The starting design is an 84-residue minibinder that lays its third helix along a largely nonpolar helix of a bacterial EthD domain protein, with its fourth helix supporting one end of the interface.

Target sequence: MVKLVFCCRRRAELSAEQFQTYWRDSHANLVRSVRDEIPAMSRYVQSHTILGPLTDQARASRGTGEPPYDGIAEIWLDFDAPAAAPDAMAEAMQRLLHDELTFVDMARSSVFVTEEHHIF

Starting binder sequence: MTVAEKIKRLAGDALSDAANSAERIRDLINLPNISKEIEFLIYMNYSAASAQLEYHHEKNPGVFSKEELKEVLDALKSLFHRLQ

Computed backbone of the complex, before any changes:
């Protein structure tokens, strides 16, 4: 099992509130609607950035230079999950990416695969 | 003509990401062993190419026709089905 981490920055025409509302409501509904077509996707969590003093102070305390992402999606992928119908799974994945293109600035975002190490 | 070349013919560099995804599908399918992880990468590249083609057509409907889009999507699907 691996975890896909998608660090999102919103498209320039969206406010933070517009991005967070669409992502939490419209996009999350789409994710729920295709869950059965992507059985490898065993868990999905959105972490929405809290813009303001808490994030500003956290960044300052570490001296980090990159602007914060607008949010993080974490998707646990189980490659031993039962096989899906290939065309249905591919169509579901296409619908998710197509939707992401409408509200995520991909050129300023990052996606990568991680191996979790449980510390506590 | 490869699927990637067909994609590039539709809108050139504006579709380079989709064309690159099609090339990756071809490369991954030709590996001597296809693990479940590699199979998932093939799904990711197929869905990426198809989503990017459809998104580009929606935003720029005059650059290529719906019929041209369908021909390329069908070619992409045929490539994907080599995975079987």

All structures and changes in binding described here come from computation, not experiment. Each candidate modifies the running best, and its replacements carry forward only where stated. Residues belong to the binder unless marked as the target's.

## Candidate 1

Tyr43 rests on target Pro86, Met89, Ala90 and Met93, Ser47 on target Met93 and Gln94, and Tyr55 on target Leu101 and Thr102. What do Y43A, S47G and Y55F do?

Result: The candidate is predicted to bind more tightly and becomes the running best. Ala43 loses only target Pro86, Gly47 skims the surface, and Phe55 keeps both partners. Lys36 gains a backbone hydrogen bond to target Ala81 and Phe80 reaches target Pro86 and Asp87, though Phe40 and Met44 lose some packing. Smaller side chains may let the helices settle together, but no single replacement can be credited.

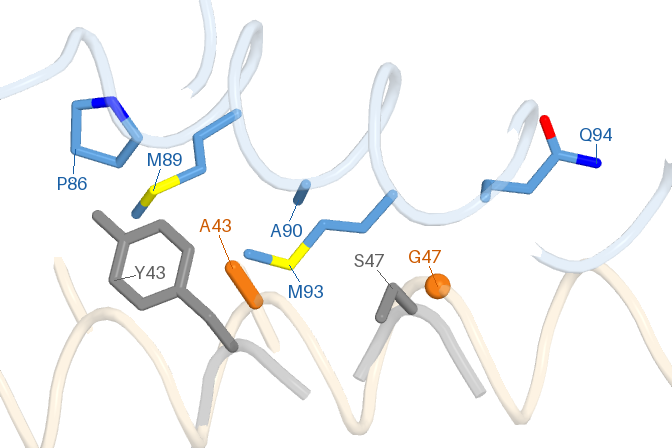
Y43A and S47G near target Pro86, Met89, Ala90, Met93 and Gln94, with old side chains gray, new ones orange and target residues blue. In every panel, a dashed line is a polar contact in that particular model; some don't hold up in repeat predictions, and the text doesn't count them.

## Candidate 2

Ala43 touches target Met89, Ala90 and Met93, while Glu54 hydrogen-bonds to target Gln94. How do A43L and E54W fare?

Result: The pair is predicted to be tolerated, without gain. Leu43 trades target Ala90 for Pro86, Trp54 makes only glancing contact, and Phe80 loses its recently gained packing. New contacts from Lys36, Ser50 and Glu58 may offset the losses.

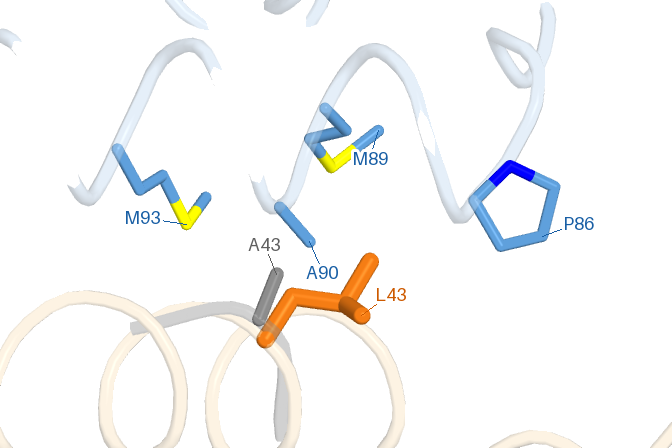
A43L beside target Pro86, Met89, Ala90 and Met93.

## Candidate 3

Ala51 nestles against target Gln94, Leu97 and His98. Ala48 and Gln52 graze target Leu97, and Gln52 also target Leu101. What follows from A48Q, A51R and Q52S?

Result: They are predicted to be severely damaging, and no reliable bound arrangement emerges. Arginine plausibly overfills the space around position 51, although the other replacements may contribute.

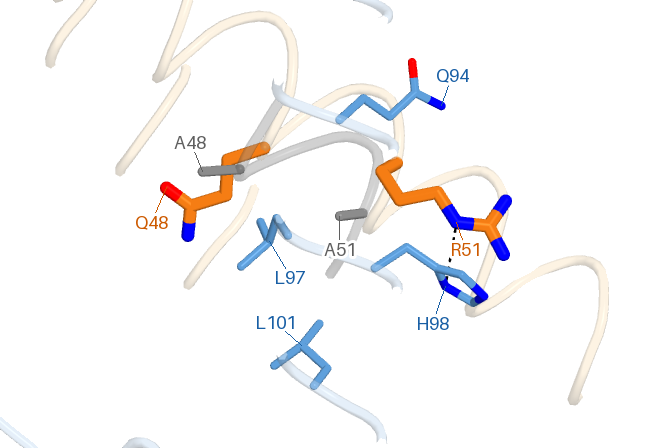
A51R and A48Q with target Gln94, Leu97, His98 and Leu101.

## Candidate 4

Gly47 lightly meets target Ala90, Met93, Gln94 and Leu97, and Phe80 lies against target Pro86, Asp87 and Ala90. What about G47Q with F80Y?

Result: This candidate is predicted to bind far more weakly and cannot be placed with confidence. Glutamine may wedge the helices apart, or the added hydroxyl at position 80 may fit poorly.

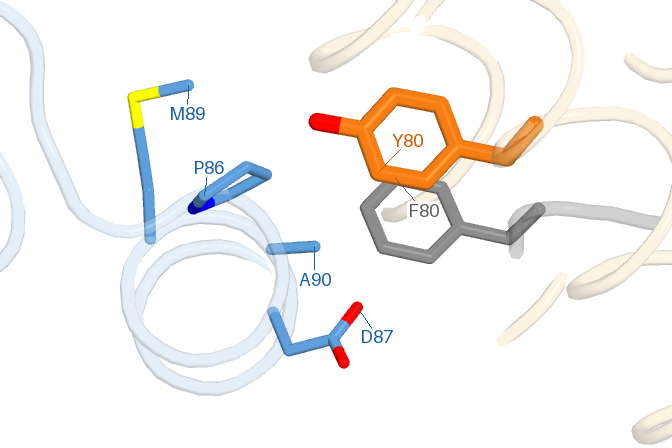
F80Y near target Pro86, Asp87, Met89 and Ala90.

## Candidate 5

Phe40 sits among target Ala40, Leu77, Phe79 and Met93, and Lys77 forms a salt bridge with target Glu91. What is the effect of F40Y and K77L?

Result: Predicted binding is about unchanged. Tyr40 retains all its partners except target Ala40, while Leu77 makes no lasting contact. Either aromatic ring seems to suit this nonpolar patch, and the salt bridge appears dispensable.

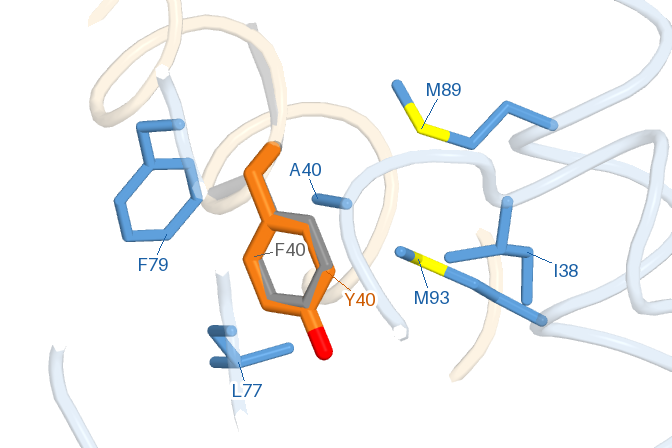
F40Y among target Ile38, Ala40, Leu77, Phe79, Met89 and Met93.

## Candidate 6

Glu39 brushes target Met89, and Ala51 meets target Gln94, Leu97 and His98. How does the binder respond to E39K and A51S?

Result: It is predicted to bind more weakly. Lys39 remains marginal, and Ser51 loses contact with target Gln94. A hydroxyl may be costly to bury beside target Leu97, though the charge reversal at position 39 could also matter.

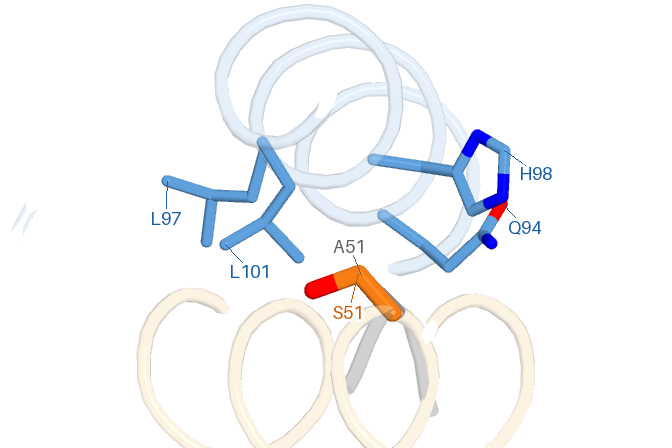
A51S beside target Gln94, Leu97, His98 and Leu101.

## Candidate 7

On the fourth helix, His81 hydrogen-bonds to target Asp87 and Leu83 just reaches target Pro86. What comes of H81Y and L83R?

Result: Together they are predicted to be tolerated, leaving the running best in place. Tyr81 both hydrogen-bonds to and leans on target Asp87, Arg83 stays peripheral, and Lys36 picks up target Ala83. The new residues probably do much the same job as the old.

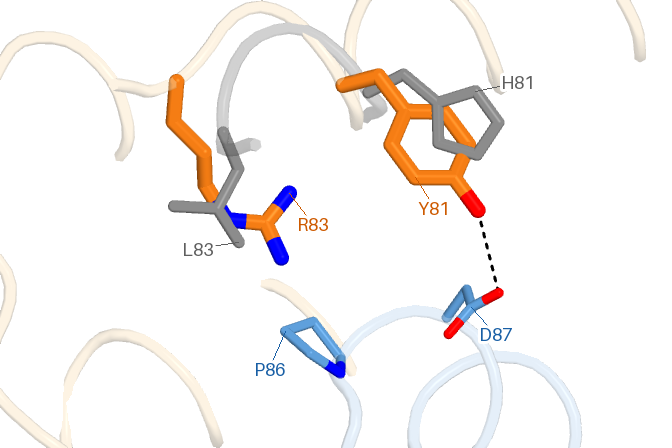
H81Y and L83R with target Pro86 and Asp87.

## Candidate 8

Tyr46 covers target Ala90, Ala51 faces target Gln94, Leu97 and His98, and His81 hydrogen-bonds to target Asp87. What happens with Y46R, A51E and H81Y?

Result: The set is predicted to be highly damaging, with no dependable model of the complex. Since H81Y appeared in a tolerated pair, the likelier cause is placing charged side chains against nonpolar surface at position 46, position 51 or both.

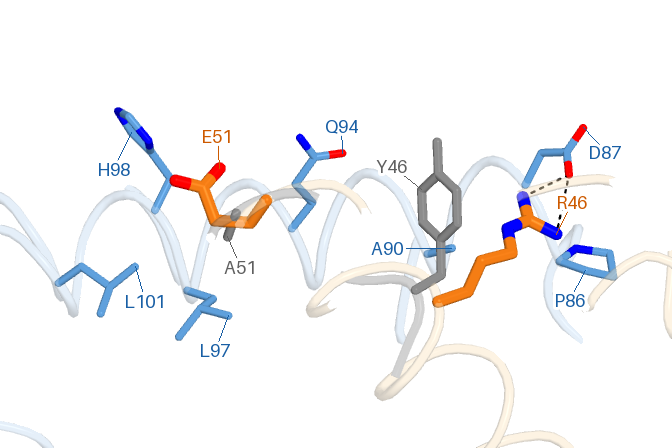
A51E and Y46R near target Ala90, Gln94, Leu97 and His98.

## Candidate 9

Lys36 hydrogen-bonds to the backbone of target Ala81, Ala43 contacts target Met89, Ala90 and Met93, and Phe55 covers target Leu101 and Thr102. How do K36A, A43R and F55Y perform?

Result: The candidate is predicted to bind more weakly. Ala36 meets target Phe79, Arg43 adds target Pro86, and Tyr55 adds hydrogen bonds to target Arg11 and the target Leu101 backbone. These gains do not explain the decline, which may reflect the cost of holding arginine's charge among the target's methionines.

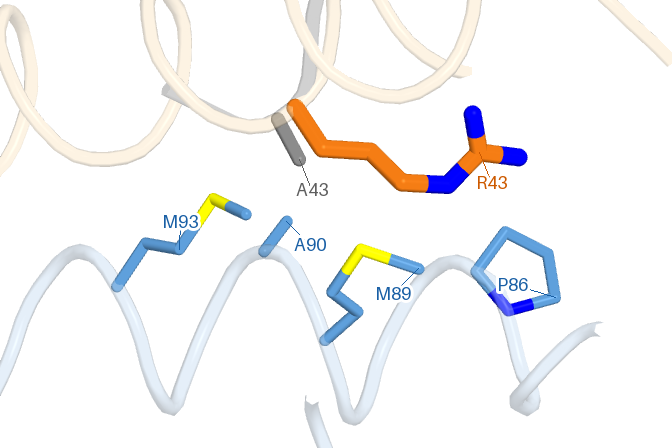
A43R beside target Pro86, Met89, Ala90 and Met93.

## Candidate 10

Phe40 occupies the patch of target Ala40, Leu77, Phe79 and Met93, Met44 grazes that methionine, and Lys77 pairs with target Glu91. What do F40T, M44L and K77Y change?

Result: The binder is predicted to bind much more weakly. Thr40 contacts only target Met89, Leu44 gains target Met93 as Ala43 loses it, and Tyr77 brushes target Asp87. Losing the salt bridge was tolerated earlier, so the missing ring at position 40 is the leading suspect.

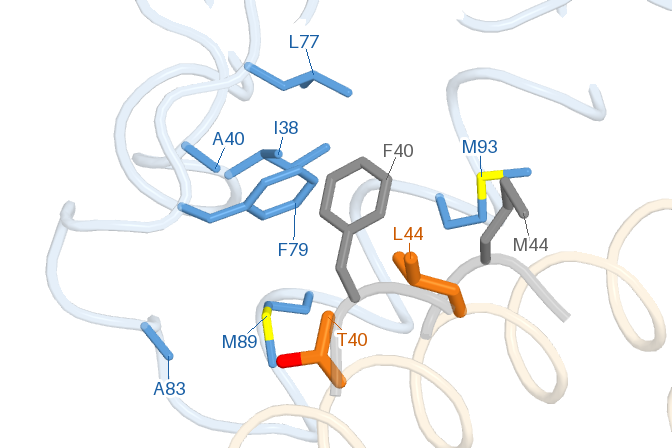
F40T and M44L with target Ala40, Leu77, Phe79, Met89 and Met93.

## Candidate 11

Ser50 skims target Gln94, and Gln52 skims target Leu97 and Leu101. The terminal Gln84 rests on target Pro86 and hydrogen-bonds to target Asp87. Where do S50P, Q52K and Q84N lead?

Result: They are predicted to be strongly damaging. Pro50 and Lys52 contact target Gln94 and Leu97 respectively, but the shorter Asn84 disengages and Phe80 loses target Ala90. Proline, lacking a backbone amide hydrogen, may distort the third helix, and the lost terminal contacts may add to the cost.

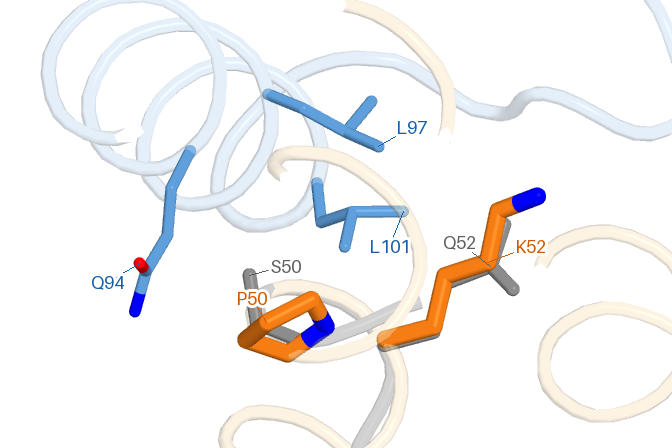
Q52K and S50P near target Gln94, Leu97 and Leu101.

## Candidate 12

Phe55 lies on target Leu101 and Thr102, and Glu58 hydrogen-bonds to target His98. What do F55M and E58S bring?

Result: The pair is predicted to be damaging. Met55 exchanges target Thr102 for His98, Ser58 has no stable partner, and Ala51 loses target Gln94. This end of the helix probably depends on the ring, the hydrogen bond or both.

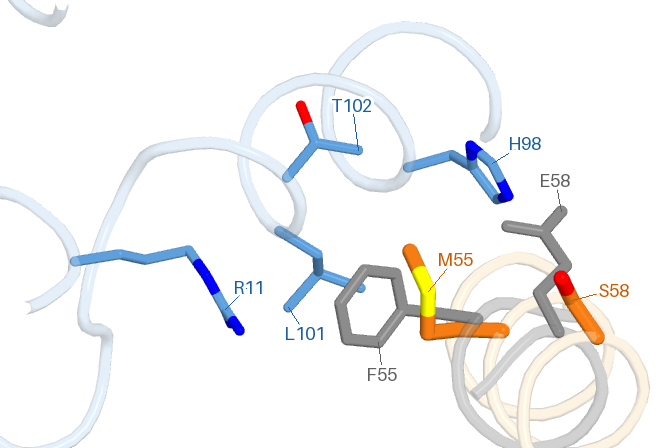
F55M and E58S with target Arg11, His98, Leu101 and Thr102.

## Candidate 13

Ala51 adjoins target Gln94, Leu97 and His98, while Gln84 engages target Pro86 and Asp87. How do A51M and Q84E turn out?

Result: This candidate is predicted to bind far more weakly. Met51 additionally reaches target Leu101, but Phe55 loses its packing and Glu58 its hydrogen bond, suggesting that methionine props this end of the helix away. Glu84 also brings a negative charge close to target Asp87, which probably repels it.

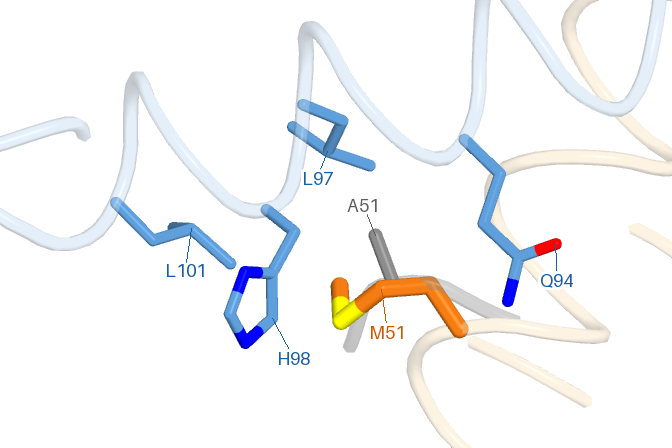
A51M beside target Gln94, Leu97, His98 and Leu101.

## Candidate 14

Ala43 and Gly47 face the target helix around its Ala90 and Met93, and Gln84 contacts target Pro86 and Asp87. What about A43M, G47A and Q84E?

Result: The combination is predicted to be very damaging. Met43 swaps target Ala90 for Pro86, Ala47 presses on target Met93 and Gln94, and positions 36 and 84 lose their hydrogen bonds. Added bulk may shift the helix, but Q84E, shared with the previous candidate, could equally be responsible.

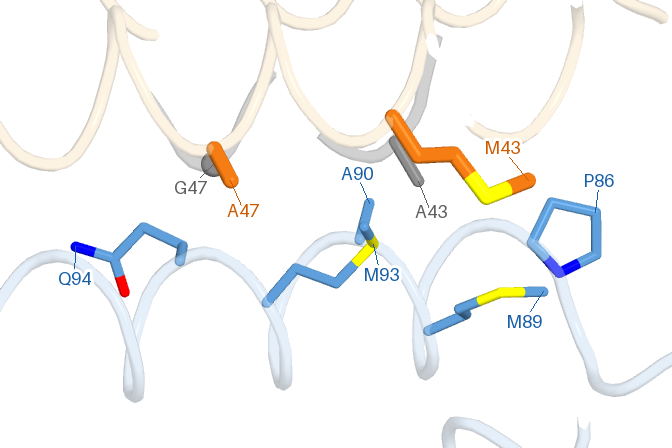
A43M and G47A near target Pro86, Met89, Ala90, Met93 and Gln94.

## Candidate 15

Ile25, on the second helix, has no regular target contact, and Glu39 only brushes target Met89. What is the effect of I25L and E39I?

Result: The pair is predicted to be advantageous, and both replacements enter the running best. Ile39 settles against target Pro86, Leu25 stays out of contact, and His81 loses its hydrogen bond to target Asp87. Nonpolar packing on the proline ring is the likely benefit, though Leu25 could help within the binder's fold.

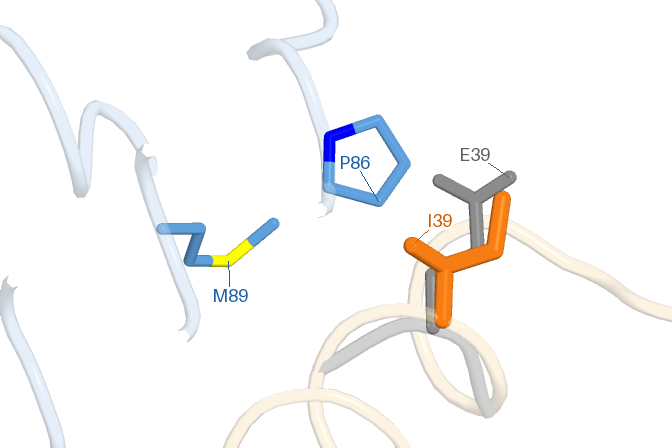
E39I with target Pro86 and Met89.

## Candidate 16

Ala48 grazes target Leu97, against which Gln52 now rests. How do A48V and Q52I fare?

Result: The candidate is predicted to bind more weakly. Val48 gains firm contact with target Leu97, while Ile52 only skims target Leu97 and Leu101. This exchange offers no clear explanation, though side chains branched near the backbone may suit this stretch of helix poorly.

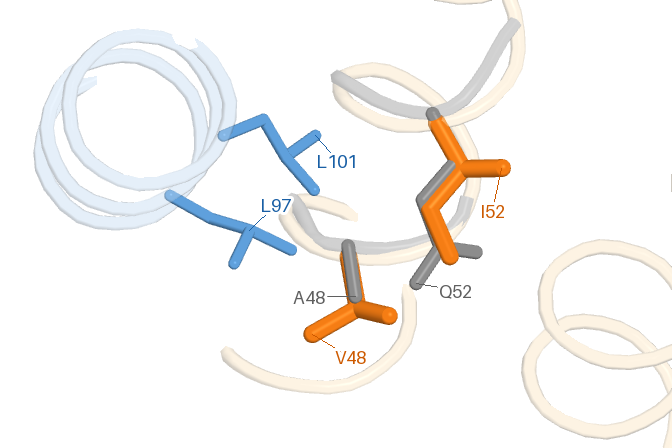
Q52I and A48V beside target Leu97 and Leu101.

## Candidate 17

Lys36 hydrogen-bonds to the target Ala81 backbone, and Glu54 to target Gln94. What follows from K36A and E54N?

Result: They are predicted to be tolerated, with binding about level. Both bonds vanish, leaving Ala36 faintly touching target Phe79 and Asn54 brushing target Gln94 and His98. Such bonds may be worth little because water can substitute for them.

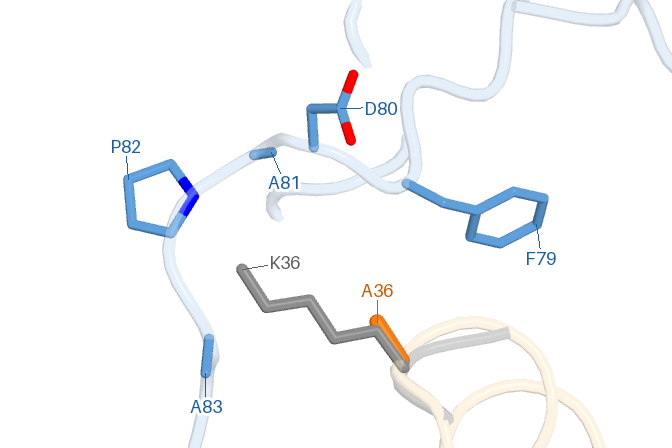
K36A beside the target loop from Phe79 to Ala83.

## Candidate 18

Lys36 holds its hydrogen bond to target Ala81, whereas Asp74 has no consistent target partner. What happens with K36A and D74E?

Result: The pair is predicted to be neutral. Ala36 rests on target Phe79, Glu74 remains unengaged, and His81 regains its bond to target Asp87. The lysine again appears dispensable.

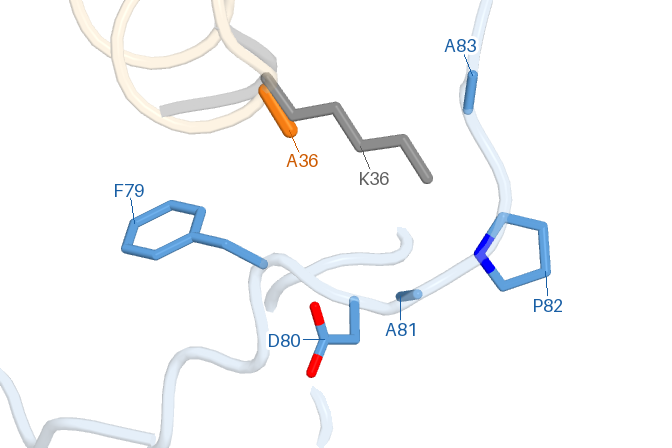
K36A near target Phe79, Asp80, Ala81, Pro82 and Ala83.

## The resulting design

Candidate 15 is the overall best, carrying I25L, E39I, Y43A, S47G and Y55F. It is predicted to bind far more tightly than the starting design, with a confidently modelled interface.

Final binder sequence: MTVAEKIKRLAGDALSDAANSAERLRDLINLPNISKEIIFLIAMNYGAASAQLEFHHEKNPGVFSKEELKEVLDALKSLFHRLQ

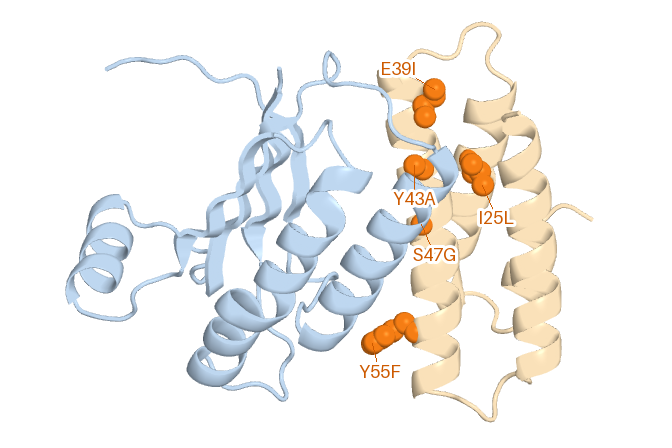
The whole final complex, with the target pale blue, the binder pale orange and side chains that differ from the start as orange spheres.

## What does this target want from a binder?

The predictions favor a helix with small residues in the middle of its contact face and aromatic rings toward either end, although each position's role is inferred from grouped replacements. Phenylalanine or tyrosine at position 40 suits the patch of target Leu77, Phe79 and Met93, while Phe55 covers target Leu101 and Thr102, with Glu58 bonding to target His98 nearby. Between them, Gly47 and Ala51 appear to allow a close approach, and position 43 accepts alanine or leucine. Ile39, Tyr46 and Phe80 supply nonpolar surface around target Pro86 and Ala90. The polar contacts of Lys36, Glu54 and Lys77 seem optional.

The predictions argue against removing the ring at position 40, enlarging positions 47 or 51, putting charge at positions 43, 46 or 51, inserting proline into the contact helix, or placing an acidic residue at position 84 beside target Asp87.